# Reshaping a minibinder against phage regulatory protein CII

The binder covers a largely helical surface of phage regulatory protein CII (CP76) from Oceanospirillaceae, where hydrophobic side chains lie among polar and acidic ones. It is a 90-residue, three-helix minibinder.

Target sequence: MKKRHTDHGGILSPLMACYHAAHDYPGGLPVLASLLNKPLGTLQKKLNPNVDTHLLTLEEAAHILRITKDARILDALGAEGDAVWFRPDEVPTAPADLDVLSSSTCLMSRSVAVIEELEDALADGKIDAEERARLNERFMRLNQAAQHVSETARQFEE

Starting binder: MSARERIKKILRRQAKAAEDILKDIDEDNEEDVKELIEANNELVDALESFADLVVDSDGDYDEVLDDLFDILDEITDLIARLQRLVNERQ

Backbone model:
């Protein structure tokens, strides 16, 4: 019996990340179109993956990111470049031994998420494409946590 | 050495380093912090290697599942212990 997908799992394409960032923004696409100084219909077409006549530009994607701060856009670009991101203002400002331990605990929690995903994938036999995508997402979160620990520790050394 | 054994050794290093940091919180514990960070990075590598083995090969899945359950129990216990100790120090 096939296991039901309970969330949207996996990393979105850059266009789909922008699509969801725009539609999830407070007030939805009409508000975002106004902030971008673009006609709503034009923005709808640019965000539609089935429309070839209107394409979202890199500058428009960057502007959507700046307005929405939606991490799914960063995830999508990171996946394209085999890279992870972090935000400097999320790093503790008062480095201490407790901050390193707390960030390490977060890393361990992300390790649990990887293990749980492996268990789920093995329950259904060989790992399919959706399960691989979820596993990749869990590893991206784990690597982000590892980077956060390293940055926290760097502050401790200074 | 099996993936399970490798990961369990890393978890023990993490536990010891974390406890040593907490014991010497007001003293120079730079070496314990370095050890914790090194063990954390090794855990990431070990999990990546384990996942690659599982995804790309026909393994003995009964043994793999037993290994995963054992590792999960140990990590979960470590997280709970560290969270309690950190909370007690704040």
């Amino acid at each position: 019996m096939k296991k039901r997908h309970t969330d949207h799992g996996g990393i979105l394409s850059p266009l789909m990340a922008c699509y969801h960032a725009a539609h999830d923004y407070p007030g939805g696409l009409p508000v975002l179109a106004s902030l971008l100084n673009k006609p709503l219909g034009t923005l709808q077409k640019k965000l539609n993956p089935n429309v070839d006549t209107h394409l979202l530009t890199l500058e428009e994607a960057a502007h959507i990111l700046r307005i929405t701060k939606d991490a799914r856009i960063l995830d999508a670009l990171g996946a394209e470049g085999d890279a992870v991101w972090f935000r400097p203002d999320e790093v503790p400002t008062a480095p201490a031994d407790l901050d390193v331990l707390s960030s390490s605990t977060c890393l361990m929690s992300r390790s649990v998420a990887v293990i749980e995903e492996l268990e789920d994938a093995l329950a259904d036999g060989k790992i399919d494409a959706e399960e691989r995508a979820r596993l990749n997402e869990r590893f991206m979160r784990l690597n982000q946590a590892a980077q956060h620990v390293s940055e926290t520790a760097r502050q401790f050394e200074e | 050495m099996s993936a399970r054994e490798r990961i369990k050794k890393i978890l023990r290093r993490q536990a010891k380093a974390a406890e040593d940091i907490l014991k010497d919180i007001d003293e120079d514990n730079e070496e314990d912090v370095k050890e914790l960070i090194e063990a954390n990075n090794e855990l990431v590598d070990a999990l990546e290697s384990f996942a690659d083995l599982v995804v790309d090969s026909d393994g003995d899945y009964d043994e793999v599942l037993d290994d995963l359950f054992d590792i999960l129990d140990e990590i979960t216990d470590l997280i709970a212990r560290l969270q309690r100790l950190v909370n007690e120090r704040q």

Every structure and binding outcome here comes from computation, with nothing measured. Each step makes a few swaps in the working design, the best binder so far, and is judged against it.

## Step 1: E48V and I75R

The binder's E48, in helix 2, rests on target F139 and hydrogen-bonds to N143. Its I75, in helix 3, meets target M108 and V112.

Against the target, this variant is predicted to perform far worse than the working design, and it is dropped. No reliable pose emerges. Plausibly, arginine forces a charge into a hydrophobic patch while valine forfeits a hydrogen bond.

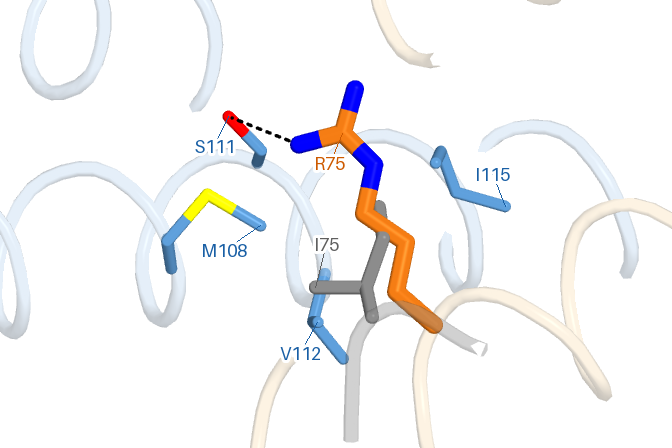
I75R near target M108, S111, V112 and I115, with the old side chain gray, the new one orange and target residues blue. These views use one predicted model apiece and draw its polar contacts as dashes; the text counts only contacts that most of the models share.

## Step 2: I25S and D58G

Both swaps fall in binder loops. I25 lies against target D97 and L98, and D58 forms a salt bridge with target K126.

Once they are in the sequence, predicted affinity is higher, so both are kept. Neither new residue holds a lasting contact. Elsewhere, binder R89 gains a salt bridge to target D97 and V33 reaches V100, while I75 loses M108. Small loop residues may let the helices settle differently.

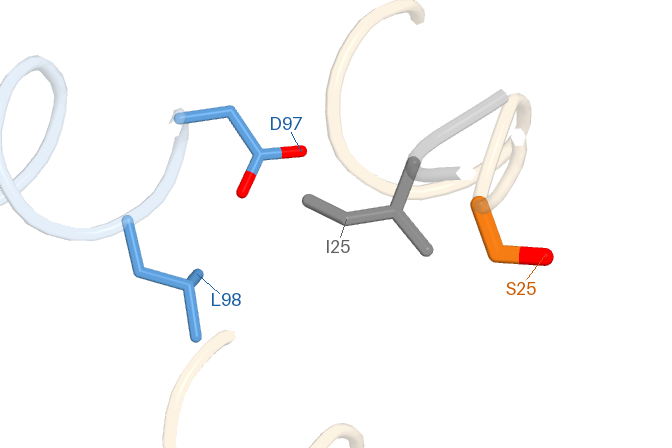
I25S beside target D97 and L98.

## Step 3: A3P, I37V and V55I

Binder A3, in helix 1, makes no lasting contact. In helix 2, I37 sits against target V149 and A153, and V55 grazes I127, R132 and L135.

This variant performs far better in the prediction and becomes the working design. P3 stays off the target, V37 only brushes V149, S150 and A153, and I55 keeps the same light contacts. Binder I75 regains target M108, but the contacts hardly explain so large a gain.

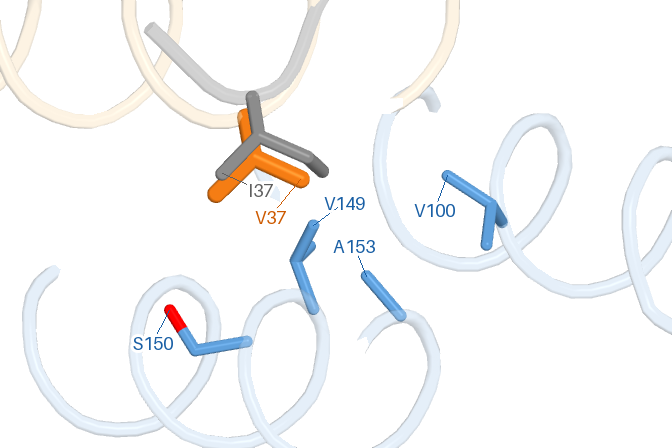
I37V among target V100, V149, S150 and A153.

## Step 4: N29S and L68V

Binder N29, in helix 2, hydrogen-bonds to target D97. L68, in helix 3, nestles among target I115, L118 and E119.

What happens to predicted binding is that it drops sharply, and the swaps are discarded. S29 merely skims F156, and V68 retains only E119. Valine is probably too short to reach the two hydrophobic partners, though the lost hydrogen bond may also count.

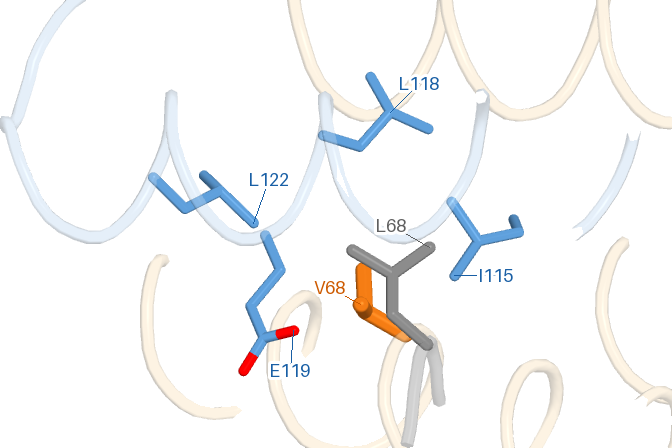
L68V facing target I115, L118, E119 and L122.

## Step 5: L22F, L43E and I79V

Binder L22, in helix 1, contacts target L101. L43, in helix 2, lightly touches L107 and S111, and I79, in helix 3, meets M108.

Modelled binding deteriorates after these swaps, so the working design stands. F22 spreads over D97, L98 and L101, E43 meets L107 and hydrogen-bonds to S111, and V79 touches T105 and M108. However, binder I21, V33 and L36 each lose a partner. Partly burying a glutamate may cost more than its hydrogen bond returns.

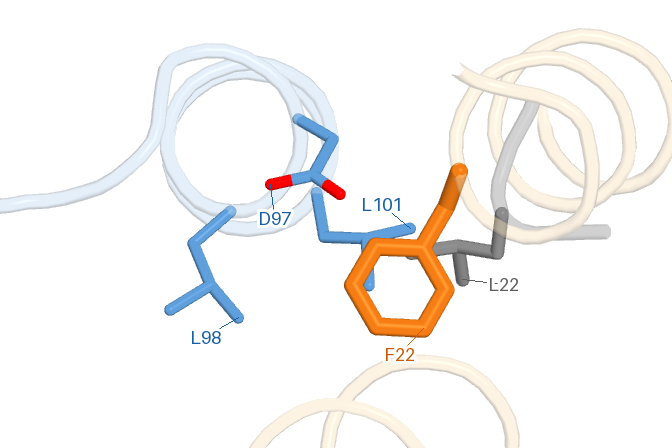
L22F near target D97, L98 and L101, with the old binder laid onto the new pose.

## Step 6: E48L and L68N

Binder E48 engages target F139 and N143, while L68 contacts I115, L118 and E119.

Under these swaps, computed binding is far worse, and neither is kept. L48 still meets F139 but cannot hydrogen-bond to N143. N68 trades its packing for a hydrogen bond to the backbone of I115, probably poor compensation for leucine's hydrophobic fit.

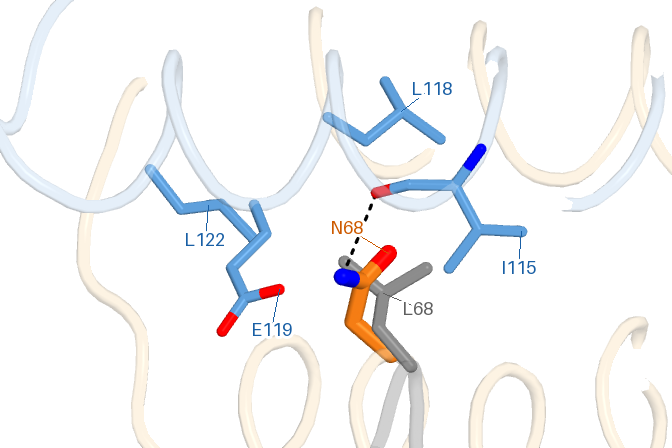
L68N beside target I115, L118, E119 and L122.

## Step 7: A18S and N41E

Binder A18, in helix 1, grazes target L101. N41, in helix 2, brushes target A146 and S150.

Against the target, the variant is predicted to outperform the working design, and it takes over. S18 and E41 remain marginal, skimming L101 and S150 respectively. Binder N29 gains target F156 and V33 gains A153, while Q14 loses M108, so any benefit may be indirect.

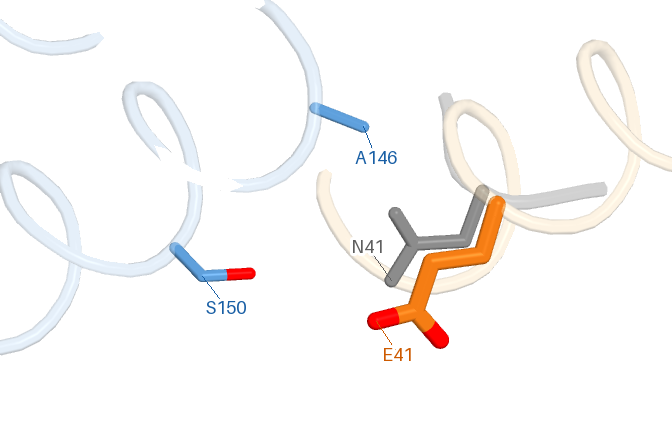
N41E near target A146 and S150.

## Step 8: I7L and E41N

Binder I7, in helix 1, has no lasting target contact, and E41 just reaches target S150.

With these swaps in place, expected affinity is about the same, and the working design stays. L7 remains off the target, N41 grazes A146, and binder Q14 recovers M108. Restoring asparagine at no apparent cost suggests that the glutamate's charge is not essential.

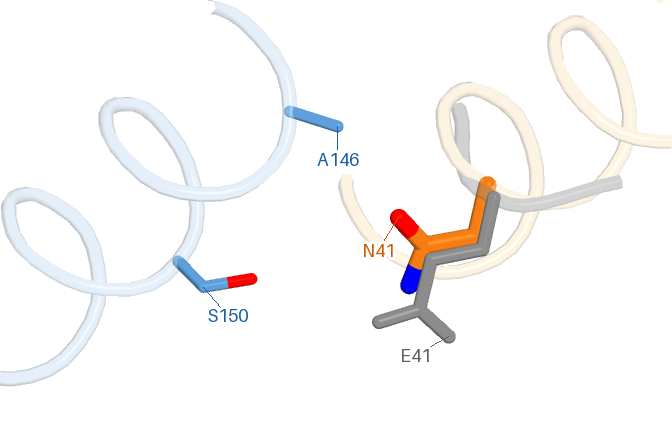
E41N near target A146 and S150.

## Step 9: E30K and N40Y

In binder helix 2, E30 lightly touches target F156, E157 and E158. N40 hydrogen-bonds to target S104 and leans on L107.

The variant performs far worse in the model and is set aside. No trustworthy pose is found. Lysine should suit the acidic target tail, so suspicion falls on tyrosine, which may be too bulky for asparagine's site.

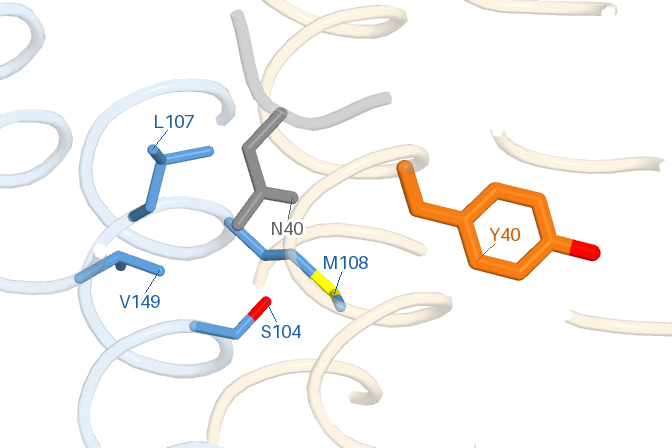
N40Y near target S104, L107, M108 and V149, with the variant laid onto the earlier design's pose.

## Step 10: L68M and L78R

In binder helix 3, L68 contacts target I115, L118 and E119, and L78 rests against M108.

Predicted binding falls steeply, so both swaps are dropped. M68 keeps leucine's partners and adds L122, but binder L65 loses both E119 and L122. R78 only grazes M108. Methionine may displace its neighbor, and arginine probably suits a hydrophobic site poorly.

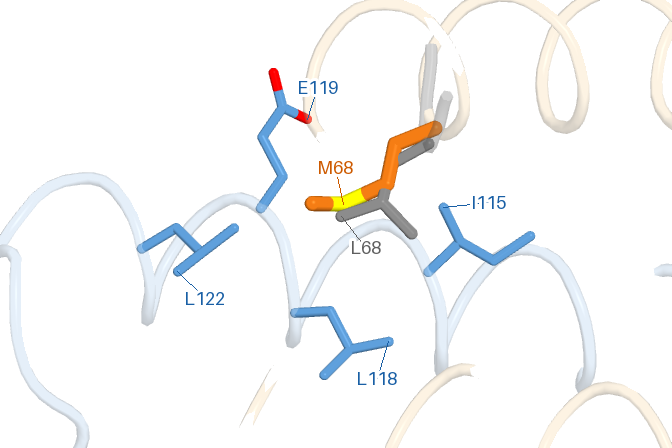
L68M among target I115, L118, E119 and L122.

## Step 11: N40I and L78W

Binder N40 bonds to target S104 and contacts L107, while L78 meets M108.

Modelled binding deteriorates greatly, leaving the working design unchanged. The variant has no dependable pose. Isoleucine cannot supply the side-chain hydrogen bond, and tryptophan may crowd the space around M108.

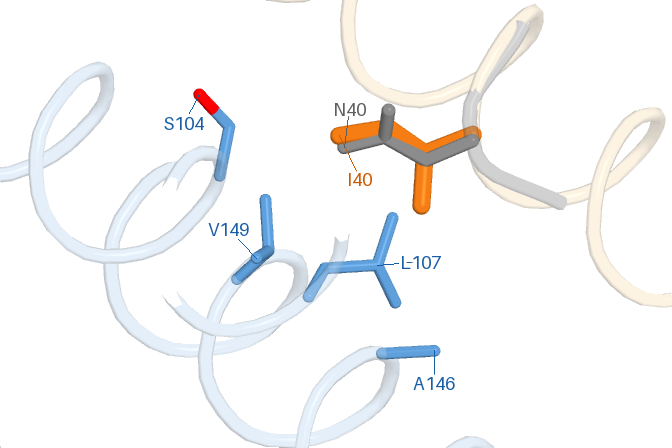
N40I near target S104, L107, A146 and V149.

## Step 12: I21Y and L68V

Binder I21, in helix 1, lies against target D97 and L101. L68 sits among I115, L118 and E119.

Under this pair, predicted binding is much worse, and it is discarded. The pose shifts. Y21 keeps isoleucine's partners, adds F156 and hydrogen-bonds to the backbone of D97, while V68 again holds only E119. Two large losses sharing L68V implicate the shorter side chain, although it is never tested alone.

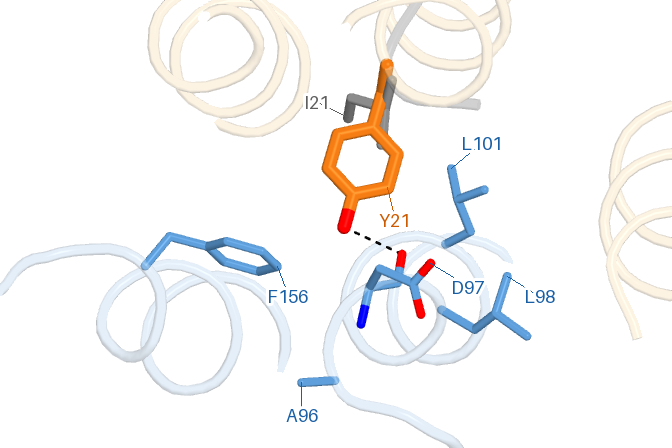
I21Y among target A96, D97, L98, L101 and F156.

## Step 13: V33L and I71V

Binder V33, in helix 2, touches target V100, A153 and F156. I71, in helix 3, meets target I115.

Against the target, this variant is expected to fare far worse, so it is not kept. L33 loses A153, and binder N29 exchanges F156 for a hydrogen bond to D97. V71 still reaches I115. Leucine may fit valine's niche badly, or the smaller residue at 71 may loosen the packing.

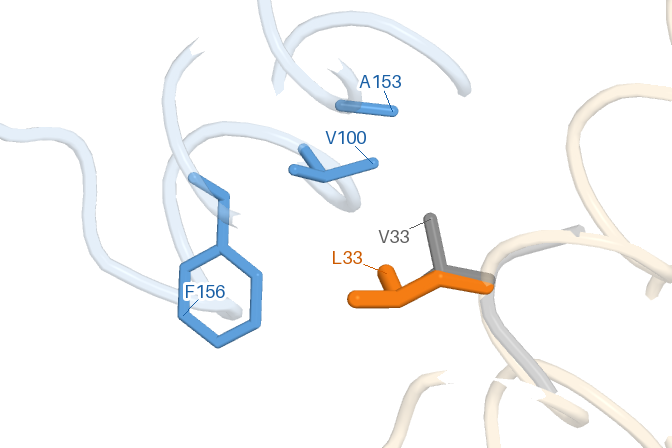
V33L beside target V100, A153 and F156.

## Step 14: L36A and L78V

Binder L36, in helix 2, rests on target S104, and L78 on M108.

Once both are shortened, predicted affinity is far lower, and the leucines stay. A36 loses steady touch with the target. V78 still meets M108, as do binder L11, Q14 and L43 now. The smaller side chains may leave gaps at the interface or within the binder's own core.

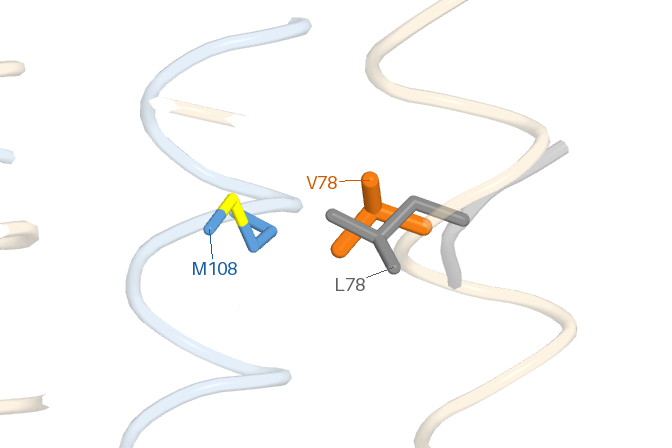
L78V next to target M108.

## Step 15: A15E and E41Q

Binder A15, in helix 1, makes no lasting contact, and E41 skims target S150.

This variant performs better in the prediction and becomes the working design. E15 stays off the target and Q41 brushes A146. Binder Q14 regains target M108, and F69 adds a backbone hydrogen bond to E119. These distant gains may help, but neither swap can be credited alone.

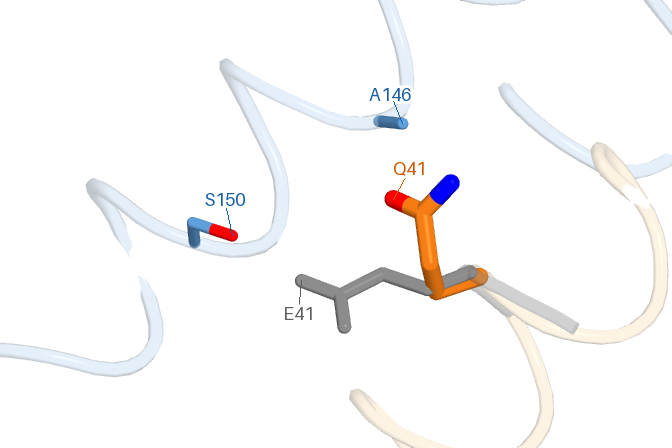
E41Q near target A146 and S150.

## Step 16: L22H and L47I

Binder L22 contacts target L101. L47, in helix 2, lies among target S111, I115 and F139.

Computed binding goes down sharply, and the swaps are dropped. H22 has no lasting partner. I47 keeps S111 and I115 and picks up V114 and L142, but loses F139. Histidine is probably too polar for L101, and isoleucine's earlier branching may steer it away from the aromatic ring.

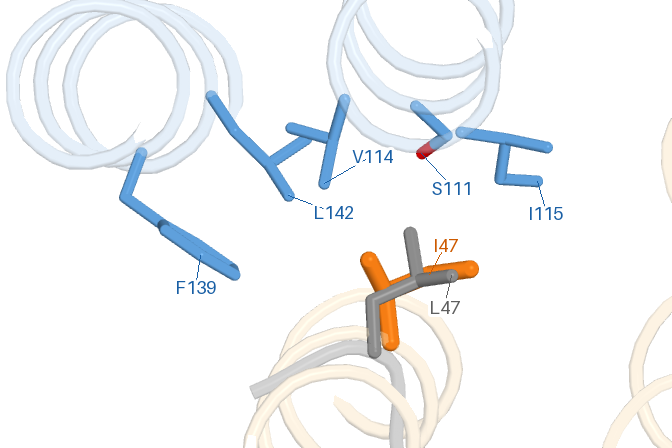
L47I among target S111, V114, I115, F139 and L142.

## Step 17: E30D and T76E

Binder E30 brushes target F156, E157 and E158. T76, in helix 3, grazes target V112.

Predicted binding deteriorates after these swaps, so the working design stands. D30 sits close to target E157, and E76 close to target E116. Repulsion between like charges is the likely cause.

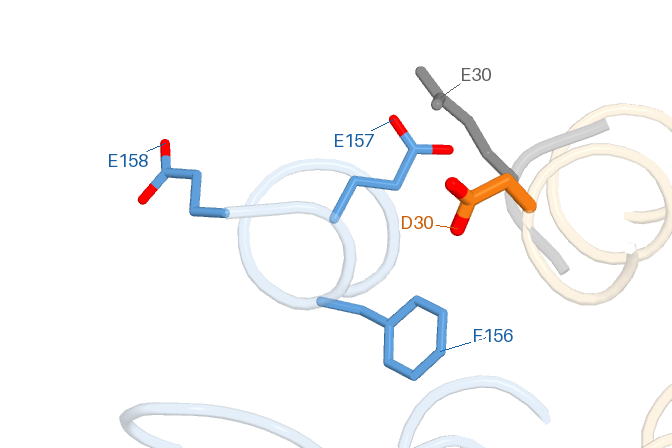
E30D near target F156, E157 and E158.

## What the target wants

The best design comes from step 15 and is predicted to bind far better than the start, with a confidently modelled interface. It carries A3P, A15E, A18S, I25S, I37V, N41Q, V55I and D58G.

Final binder: MSPRERIKKILRRQEKASEDILKDSDEDNEEDVKELVEANQELVDALESFADLVIDSGGDYDEVLDDLFDILDEITDLIARLQRLVNERQ

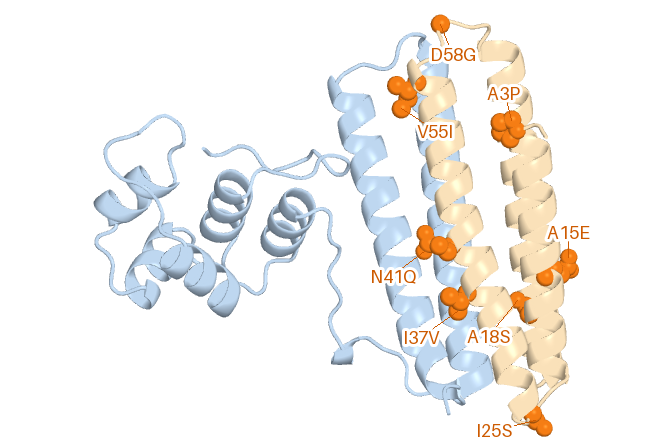
The whole final complex, with the target pale blue, the binder pale orange and side chains that differ from the start as orange spheres.

Because swaps always come in groups, lessons about single positions are inferences. The predictions favor closely fitted aliphatic side chains along the target's hydrophobic stripe. Binder I21 and L22 cover target L101, and V33 fits among V100, A153 and F156. Binder I75, L78, I79 and L82 surround target M108, while L47, L68, I71 and L72 gather around I115. Leucine looks especially suited to 68 and 78, where every replacement accompanies a large predicted loss.

The predictions also favor keeping two polar anchors: binder N40 bonded to target S104, and E48 bonded to N143. The predicted gains come from swaps in the loops, at the rim or off the interface, and position 41 accepts asparagine, glutamate or glutamine.

The models argue against putting charges into hydrophobic sites, shrinking or enlarging well-fitted side chains, and bringing acidic groups close to target E116 or E157.